# Minibinder interface with the Mycobacteroides tail terminator

Target, the tail terminator from Mycobacteroides: MGLYPPMLHPDLEKVAGIYLSGRAEVTVAVGTKLPPTPPNRTKPAPFLRTEFGGGGQINPLEFRLHTILHSYNADEDAAADTSITATALLGAASGETVNGWFISHAVADVLTHRTPDPDVPNMARYRSQATWIVTGKPLGSPITP

Starting binder: GFKPNEALVESLLGVIRYLAEEHGMSFEEAFKEIVDVLKKYNPYHAKRSKQDAYYEELKKLFQ

Predicted structure:
């Protein structure tokens, strides 16, 4: 029996998505799942997708959690530029609160690189990763404020 | 005035209540315990450890 309560961690891909969606520097849609292909378009709209990359509890109060970021755009340079911008924003989140979760440390630890997505052949994809240290919430707490 | 991050405060208060209710810790004991964990294991909180006044002001908010 440990001294500390069971601690909840955030649904990180949602929290990271909310953070990016709130930034003026991010001008493309952000979400956790690929949008459906528009019925009347030959190329989908640009998109940032946040994916939970795993992590672990690093002490009784905190989690180290990874966001994998995917930038999709038919324009290769725009996909890369959007990824570089959003990656920098994720890495600068130290001291922020997003959706009721406190981020005590943030770093961009896998920088933007090209990774074509076979499920989206009509768009370039660039990937990156950021790591956040997030203060947990004791079991029984609301997941969002 | 002193205005710490609300999400951090809420999380720490929840842990303090648990320590008091489940283990009989006084507020002083619980607060010291959680601050020591944060200072030791987190660069954000380790940096703030040079600002001992920050945690003393935070402690006053909880009391």
């Amino acid at each position: 029996m440990g001294l500390y309560p069971p601690m909840l961690h955030p649904d990180l891909e949602k929290v990271a998505g909310i953070y990016l969606s709130g930034r003026a520097e991010v001008t493309v849609a952000v979400g956790t799942k690929l949008p459906p292909t528009p019925p009347n378009r030959t190329k989908p709209a640009p998109f940032l997708r946040t994916e939970f990359g795993g992590g672990g509890q690093i002490n009784p109060l905190e989690f180290r959690l990874h966001t994998i970021l995917h930038s999709y755009n038919a324009d290769e340079d725009a996909a890369a530029d959007t990824s570089i911008t959003a990656t920098a924003l994720l890495g600068a989140a130290s001291g922020e609160t997003v959706n009721g979760w406190f981020i005590s440390h943030a770093v961009a630890d896998v920088l933007t690189h090209r990774t074509p997505d076979p499920d989206v052949p009509n768009m370039a994809r660039y990937r990156s990763q950021a790591t956040w240290i997030v203060t947990g919430k004791p079991l029984g707490s609301p997941i969002t404020p | 005035g002193f205005k710490p991050n609300e999400a951090l405060v809420e999380s720490l208060l929840g842990v303090i209540r648990y320590l008091a209710e489940e283990h009989g810790m006084s507020f002083e004991e619980a607060f010291k315990e959680i601050v020591d964990v944060l200072k030791k294991y987190n660069p954000y909180h380790a940096k703030r450890s040079k600002q001992d006044a920050y945690y003393e002001e935070l402690k006053k908010l909880f009391q």

All structures and binding effects described here were computed, not measured.

## Helix 1 and the loops near target Phe102

The first mutant of the starting binder was p.Leu19Met/p.Tyr44Asp. Leu19, in helix 1, had rested on target Leu3, and loop residue Tyr44 on target Phe102 and Ser104. Computed binding went up, making this mutant the reference, the design on which later mutants were built and judged. Met19 reached target Tyr4 as well as Leu3, and Asp44 hydrogen-bonded to target His105. Either the wider nonpolar contact or the new polar one may have helped.

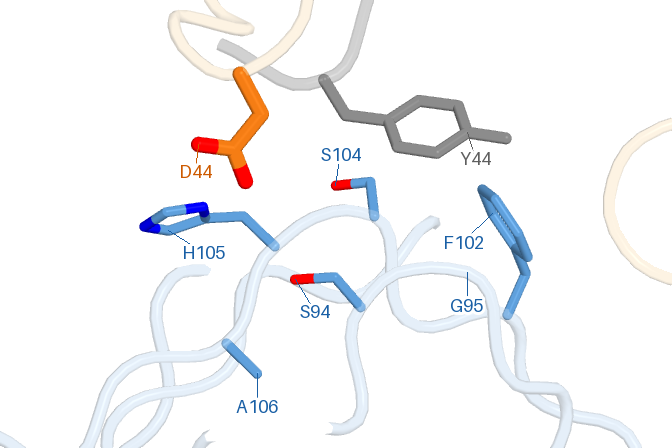
The p.Tyr44Asp site, with the old side chain in gray, the new one in orange, and target residues including Phe102, Ser104 and His105 in blue. Throughout, dashed lines are the polar contacts of just the one model drawn; the text goes by what most predictions agree on, which may be fewer bonds.

In p.Asn5Asp/p.Glu33Asp, loop residue Asn5 had hydrogen-bonded to target Thr97 and touched Phe102, while Glu33, in helix 2, had lain against target Leu3 and Tyr4 and hydrogen-bonded to the latter. The mutant scored below the reference. Asp5 kept its predecessor's contacts, but Asp33 held target Tyr4 only through its own backbone. The added charge at position 5 and the shorter reach at 33 were both possible causes.

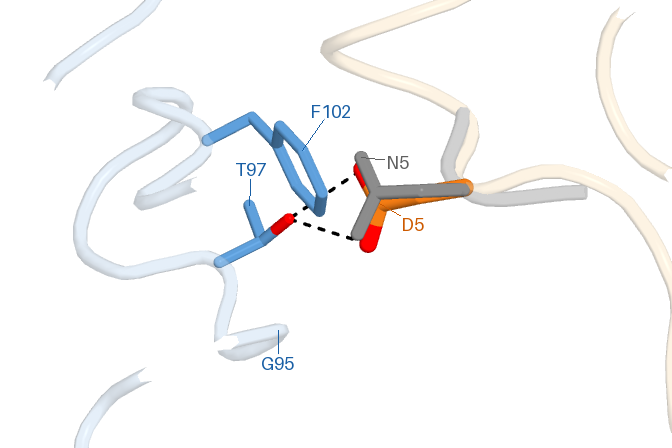
The p.Asn5Asp site beside target Gly95, Thr97 and Phe102.

Both mutations of p.Ser11Pro/p.Tyr18Trp fell in helix 1, where Ser11 had hydrogen-bonded to the backbone of target Gly136 and Tyr18 had covered target Tyr4 and Pro5. Computed binding went down. Pro11, lacking a hydroxyl, exchanged the bond for contact with target Lys137, and Trp18 spread onto target Met1 and Pro6. The contacts did not show which mutation was responsible.

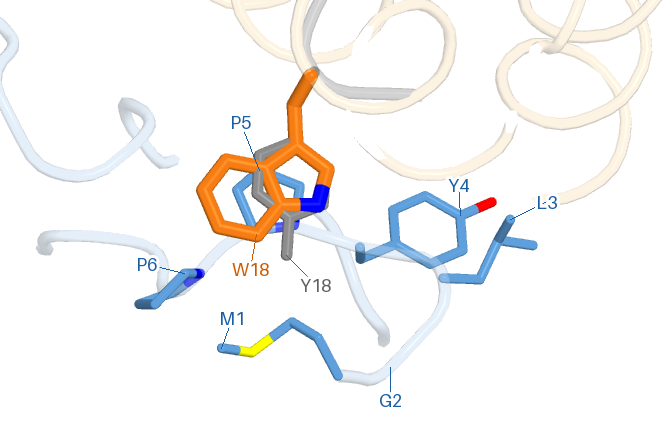
The p.Tyr18Trp site with target Met1 through Pro6.

The mutant p.Asn5Leu/p.Glu33Asp replaced the asparagine beside target Thr97 and Phe102 and the glutamate on target Leu3 and Tyr4. It scored below the reference. Leu5 still touched target Phe102, but its side chain could not hydrogen-bond to Thr97, which bonded to the backbone of binder Pro4 instead. Asp33 behaved as before. A neutral amide may have suited position 5, though the shared aspartate mutation left this uncertain.

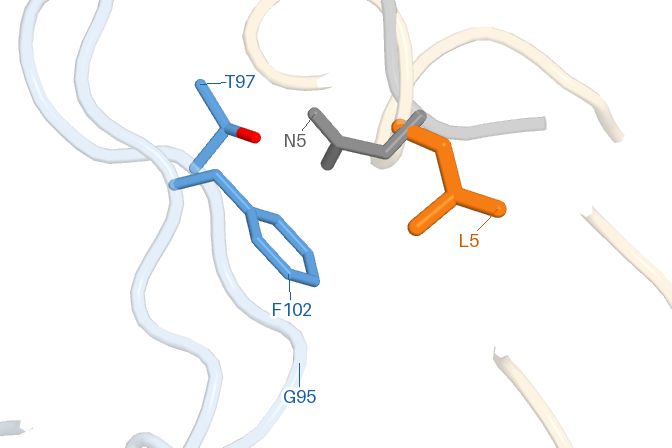
The p.Asn5Leu site near target Gly95, Thr97 and Phe102.

## Helices 1 and 2 at the target's N-terminus and Leu61

Next, p.Tyr18Trp/p.Glu33Asp changed two neighbours of target Tyr4, the first also touching target Pro5 and the second Leu3. Computed binding stayed about the same. Trp18 added target Pro6, Asp33 again bonded through its backbone, and binder Ile34 and Val37 picked up contacts with target Tyr4. Unless these gains masked a loss, Asp33 was tolerable, which pointed to position 5 in the earlier pairs.

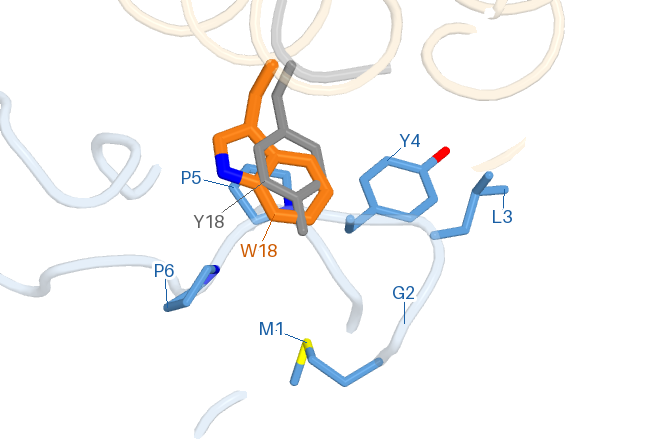
The p.Tyr18Trp site against the target's N-terminus, including Tyr4, Pro5 and Pro6.

Within helix 2, p.Glu33Val/p.Val37Ala removed the glutamate bonded to target Tyr4 and trimmed a valine that had spanned target Asn59, Pro60 and Leu61. The mutant scored roughly level with the reference, which was retained. Val33 touched only target Tyr4 and Ala37 only target Pro60. Binder Ile34 gained contact with both, perhaps making up for the smaller side chains.

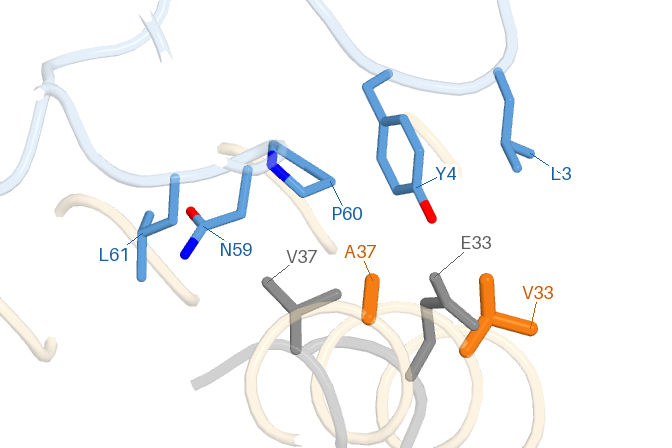
The p.Glu33Val/p.Val37Ala sites with target Leu3, Tyr4, Asn59, Pro60 and Leu61.

Two aromatic rings arrived with p.Val15Phe/p.Glu33Tyr. Val15, in helix 1, had sat among target Tyr4, Pro5, Met7, Leu61 and Pro138, and Glu33 against target Leu3 and Tyr4. Computed binding went down sharply. Phe15 gained target Pro60 but lost Met7 and Pro138, and Tyr33 touched only target Pro60. The phenyl ring was plausibly too large for the valine's pocket, although Tyr33 may have contributed.

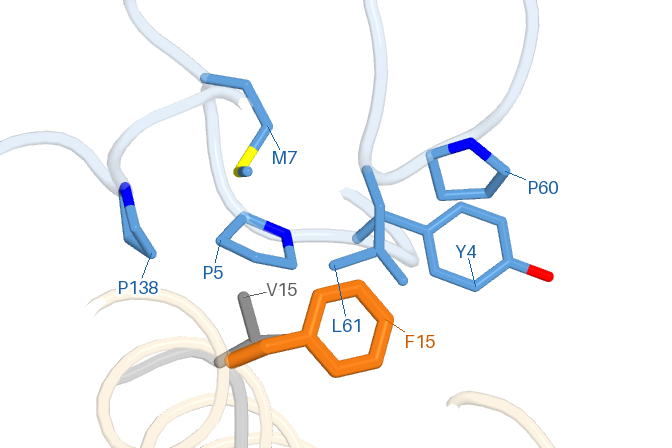
The p.Val15Phe site among target Tyr4, Pro5, Met7, Pro60, Leu61 and Pro138.

With p.Val15Met/p.Asp44Pro, the same valine was exchanged along with the aspartate bonded to target His105. This pair scored below the reference. Met15 kept most of the pocket but traded target Pro138 for Pro60, and Pro44 made no lasting target contact. Binder Ile34 and Val37 both lost target Leu61, suggesting that the longer methionine disturbed the packing of helix 2.

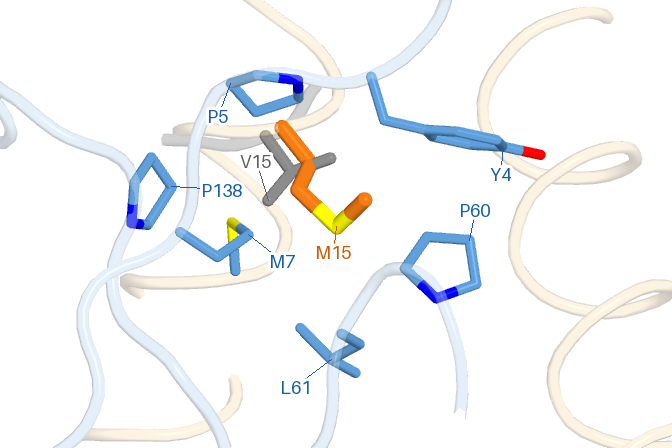
The p.Val15Met site with target Tyr4, Pro5, Met7, Pro60, Leu61 and Pro138.

In p.Tyr18Trp/p.Ile34Val, the ring over target Tyr4 and Pro5 grew, and the helix 2 isoleucine on target Leu61 shrank. Computed binding was essentially unchanged. Trp18 extended to target Met1, while Val34 only grazed target Tyr4 and Leu61. Both positions appeared to allow some variation in size, unless opposing effects cancelled.

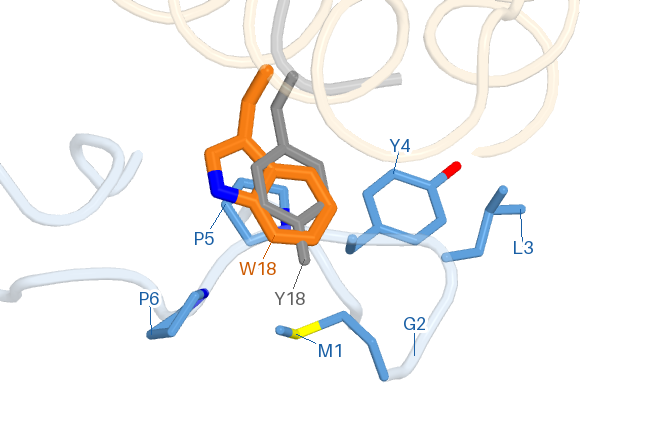
The p.Tyr18Trp site beside target residues including Met1, Tyr4 and Pro5.

The pair p.Asn5Val/p.Val15Leu replaced the amide bonded to target Thr97 and lengthened the valine lodged among target Pro5, Met7, Leu61 and Pro138. It scored far below the reference. The binder could not be placed reliably on the target, so there were no contacts to explain the drop.

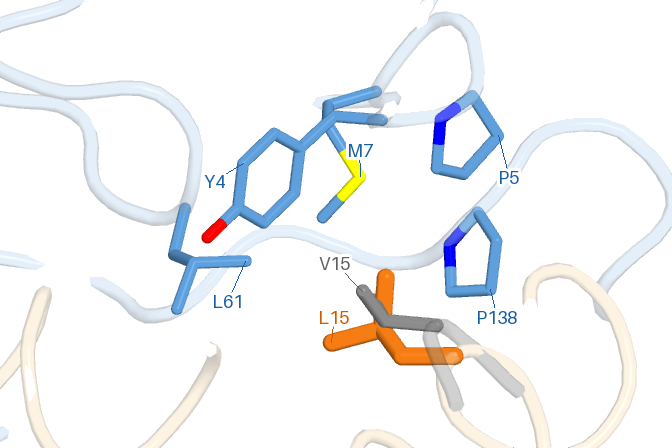
The p.Val15Leu site with target Tyr4, Pro5, Met7, Leu61 and Pro138.

Two helix 1 side chains were pared back in p.Ala7Gly/p.Tyr18Phe. Ala7 had lightly brushed target Thr97, Gly100 and Phe102, and Tyr18 had lain over target Tyr4 and Pro5. The mutant scored about even with the reference and was not kept. The Gly7 backbone bonded to target Thr97 as binder Asn5 switched to the backbone of target Gly95. Phe18 kept the ring contacts and added target Met1, so the hydroxyl seemed dispensable.

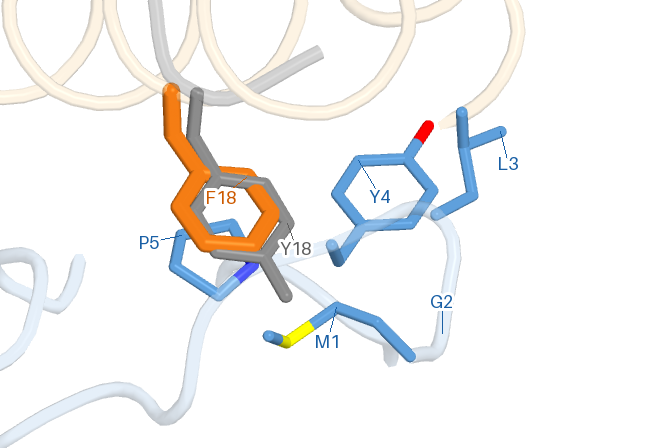
The p.Tyr18Phe site with target Met1 through Pro5.

Also in helix 1, p.Val15Leu/p.His23Lys altered the pocket valine and a histidine that had touched target Leu3 and bonded to the backbone of target Gly2. Computed binding went down steeply. Lys23 reproduced the histidine's contacts, whereas Leu15 gave up target Tyr4 and Pro138 for Pro60, and binder Ile34 lost target Leu61. Even one extra carbon at position 15 may have been too much.

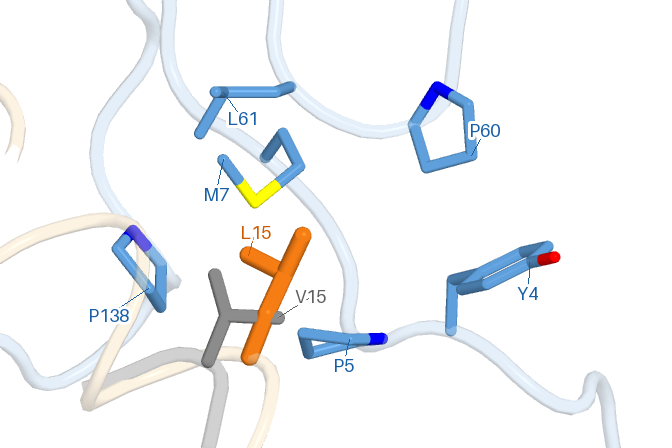
The p.Val15Leu site among target Tyr4, Pro5, Met7, Pro60, Leu61 and Pro138.

## Around target Thr135, Gly136 and Phe102

Before p.Ser11Leu/p.Asn42Lys, Ser11 had bonded to the backbone of target Gly136, and loop residue Asn42 had made glancing contact with target Glu62 and Ser104. The mutant scored below the reference. Leu11 settled against target Leu61 and Thr135, and Lys42 just reached target Ser104. Binder Leu8 lost target Thr135 and binder Val15 lost target Met7, so the new leucine may have crowded its neighbours; the lysine's share was unknown.

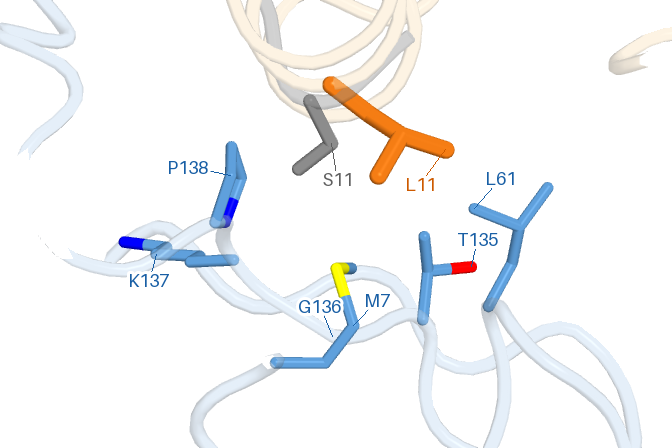
The p.Ser11Leu site near target Met7, Leu61 and Thr135 through Pro138.

The mutant p.Ser11Pro/p.His45Phe changed the serine bonded to target Gly136 and a loop histidine with no persistent target contact. It scored far above the reference and took its place. Pro11 leaned on target Lys137, while Phe45 found no stable partner on the target. Binder Tyr41 moved from target Asn59 to Ile58 and Ile133, and binder Ala7 gained target Thr97. Since Pro11 had also appeared in a lower-scoring mutant, Phe45 may have helped indirectly by reshaping its loop, but neither mutation was tested alone.

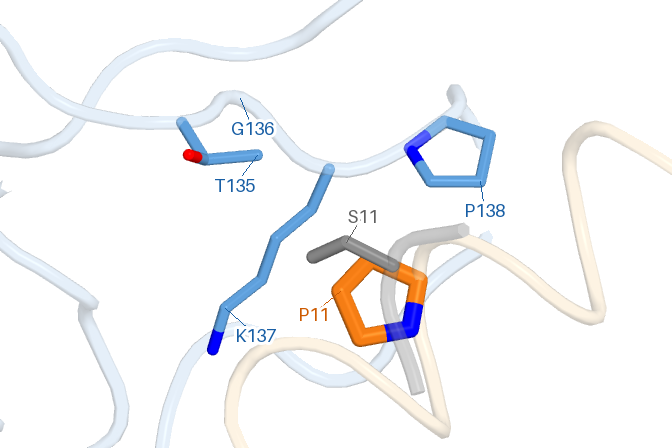
The p.Ser11Pro site beside target Thr135, Gly136, Lys137 and Pro138.

On the new reference, p.Leu8Phe/p.Lys50Asp enlarged a helix 1 leucine lying on target Phe102 and Thr135 and reversed a helix 3 charge that had no regular target contact. Computed binding went down a long way. Phe8 kept the same partners, but binder Asn42, Pro43 and Asp44 all lost target Phe102. The ring may have displaced that loop, or Asp50 may have unsettled the binder itself.

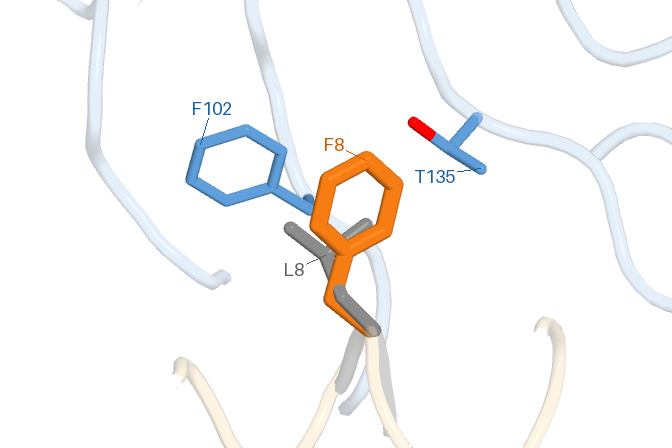
The p.Leu8Phe site with target Phe102 and Thr135.

## The target Pro5 region and the binder loop after helix 2

In p.Val15Trp/p.Asn42Met, the valine had been enclosed by target Pro5, Met7, Leu61 and Pro138, and the asparagine had touched target Phe102. The mutant scored far below the reference. The binder shifted on the target, with Trp15 on target Tyr4, Pro5 and Pro60 and Met42 on target Leu61 and Glu62. Binder Asn5 lost its bond to target Thr97. The indole probably could not fit in the original arrangement.

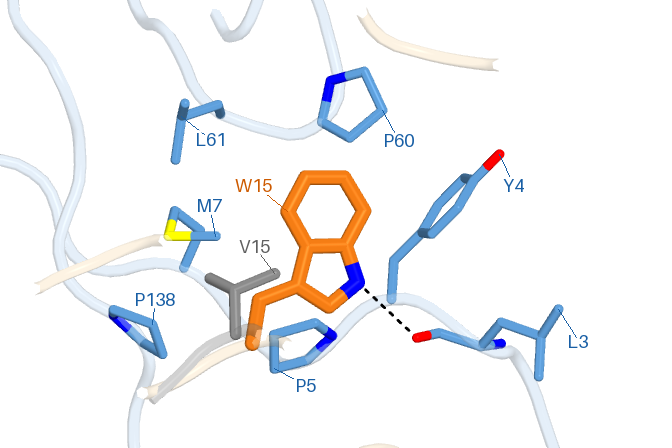
The p.Val15Trp site with target Leu3, Tyr4, Pro5, Met7, Pro60, Leu61 and Pro138.

The same pocket valine and the asparagine on target Phe102 were changed in p.Val15Tyr/p.Asn42Val. Computed binding again went down markedly. Val42 touched target Phe102 and Ser104, while Tyr15 gained target Tyr4 but missed Met7 and Pro138. Binder Tyr18, Met19 and Met25 all lost target Leu3, as though the ring had pried the target's N-terminus away.

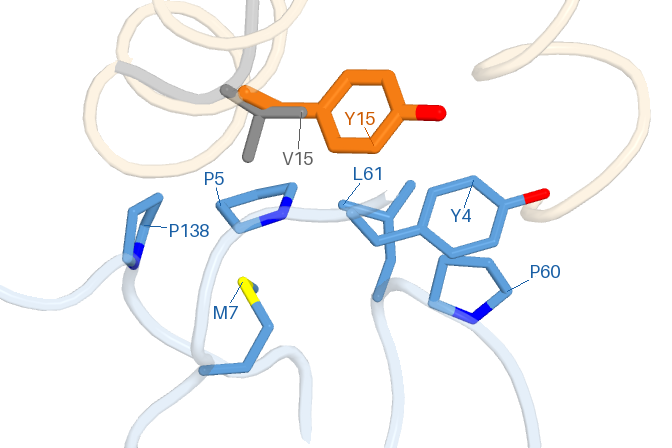
The p.Val15Tyr site among target Tyr4, Pro5, Met7, Pro60, Leu61 and Pro138.

For p.Val15Trp/p.Leu38Trp, the pocket valine was replaced together with a helix 2 leucine that had rested on target Leu61 and Glu62. The result scored far below the reference. Trp15 contacted target Tyr4, Pro5, Met7 and Leu61 but not Pro138, and Trp38 scarcely met target Leu61. Target Leu3 again lost binder Tyr18, Met19 and Met25, consistent with excess bulk in the interface.

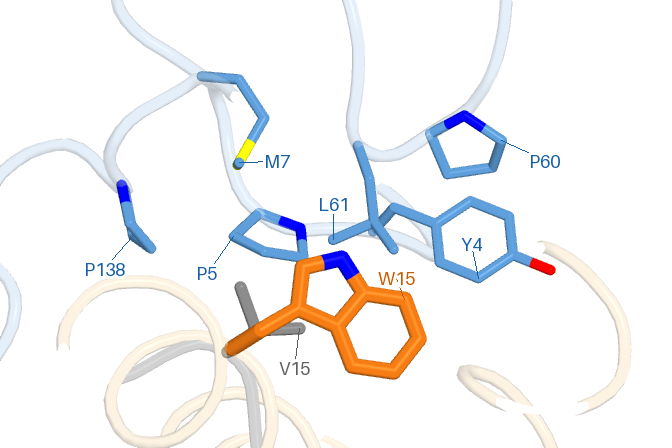
The p.Val15Trp site beside target Tyr4, Pro5, Met7, Pro60, Leu61 and Pro138.

In p.Tyr18Trp/p.Asp44Tyr, Tyr18 had covered target Leu3, Tyr4 and Pro5 and bonded to the backbone of target Gly2, while Asp44 had touched target Phe102. Computed binding went down. Trp18 reached target Pro6 but lost Gly2 and Leu3. The restored Tyr44 hydrogen-bonded to target Ser94 and Gly95 and lay on Phe102 and Ser104, yet binder Tyr41 left target Ile58 and Ile133. These losses may have outweighed the new contacts.

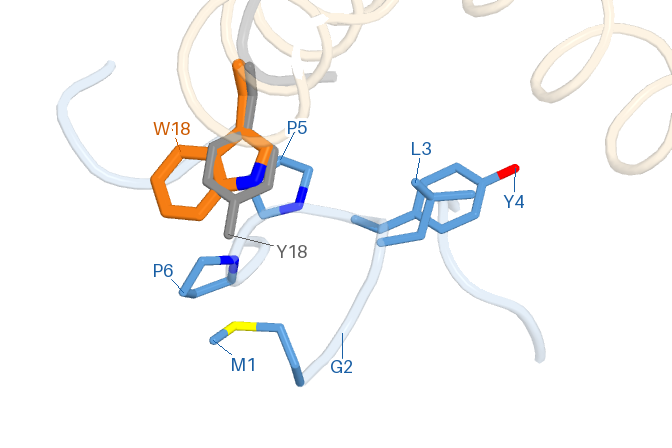
The p.Tyr18Trp site with target Met1, Gly2, Leu3, Tyr4, Pro5 and Pro6.

## The whole interface

The best design carried p.Ser11Pro/p.Leu19Met/p.Tyr44Asp/p.His45Phe. It scored far above the starting binder, and its interface was predicted with confidence.

Final binder: GFKPNEALVEPLLGVIRYMAEEHGMSFEEAFKEIVDVLKKYNPDFAKRSKQDAYYEELKKLFQ

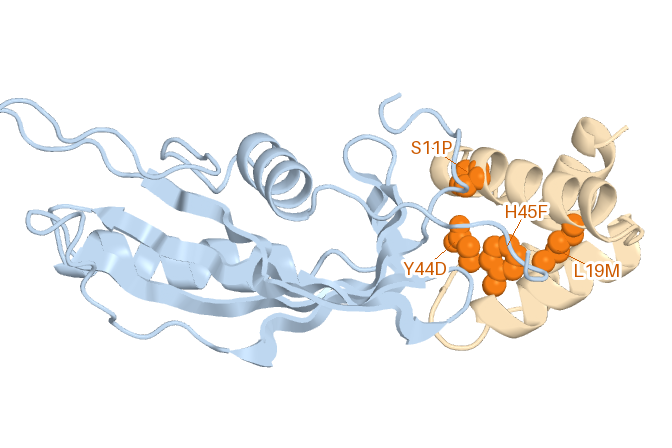
The final complex, with the target in pale blue, the binder in pale orange and the side chains that differ from the start as orange spheres.

Most consistently, the predictions favored a small, branched valine at binder position 15, among target Pro5, Met7, Leu61 and Pro138. Every mutant with a larger residue there scored below its reference, usually far below, although each carried a second mutation. They also favored keeping binder Leu8 on target Phe102 and Thr135, binder Leu38 on target Leu61 and Glu62, and the neutral, polar binder Asn5 at target Thr97.

The target's N-terminus was covered by binder Met19, His23, Met25 and an aromatic ring at position 18, where neither phenylalanine nor tryptophan showed an advantage over tyrosine. Binder positions 7, 33, 34 and 37 appeared to tolerate smaller side chains. The predicted gains came in pairs, binder Met19 with Asp44 and Pro11 with Phe45, the latter accompanied by binder Tyr41 settling on target Ile58 and Ile133. The predictions argued against extra bulk at position 15 and, more tentatively, against large rings at 8, 38 and 44 or leucine at 11, since new contacts often came at the expense of those made by neighbouring residues.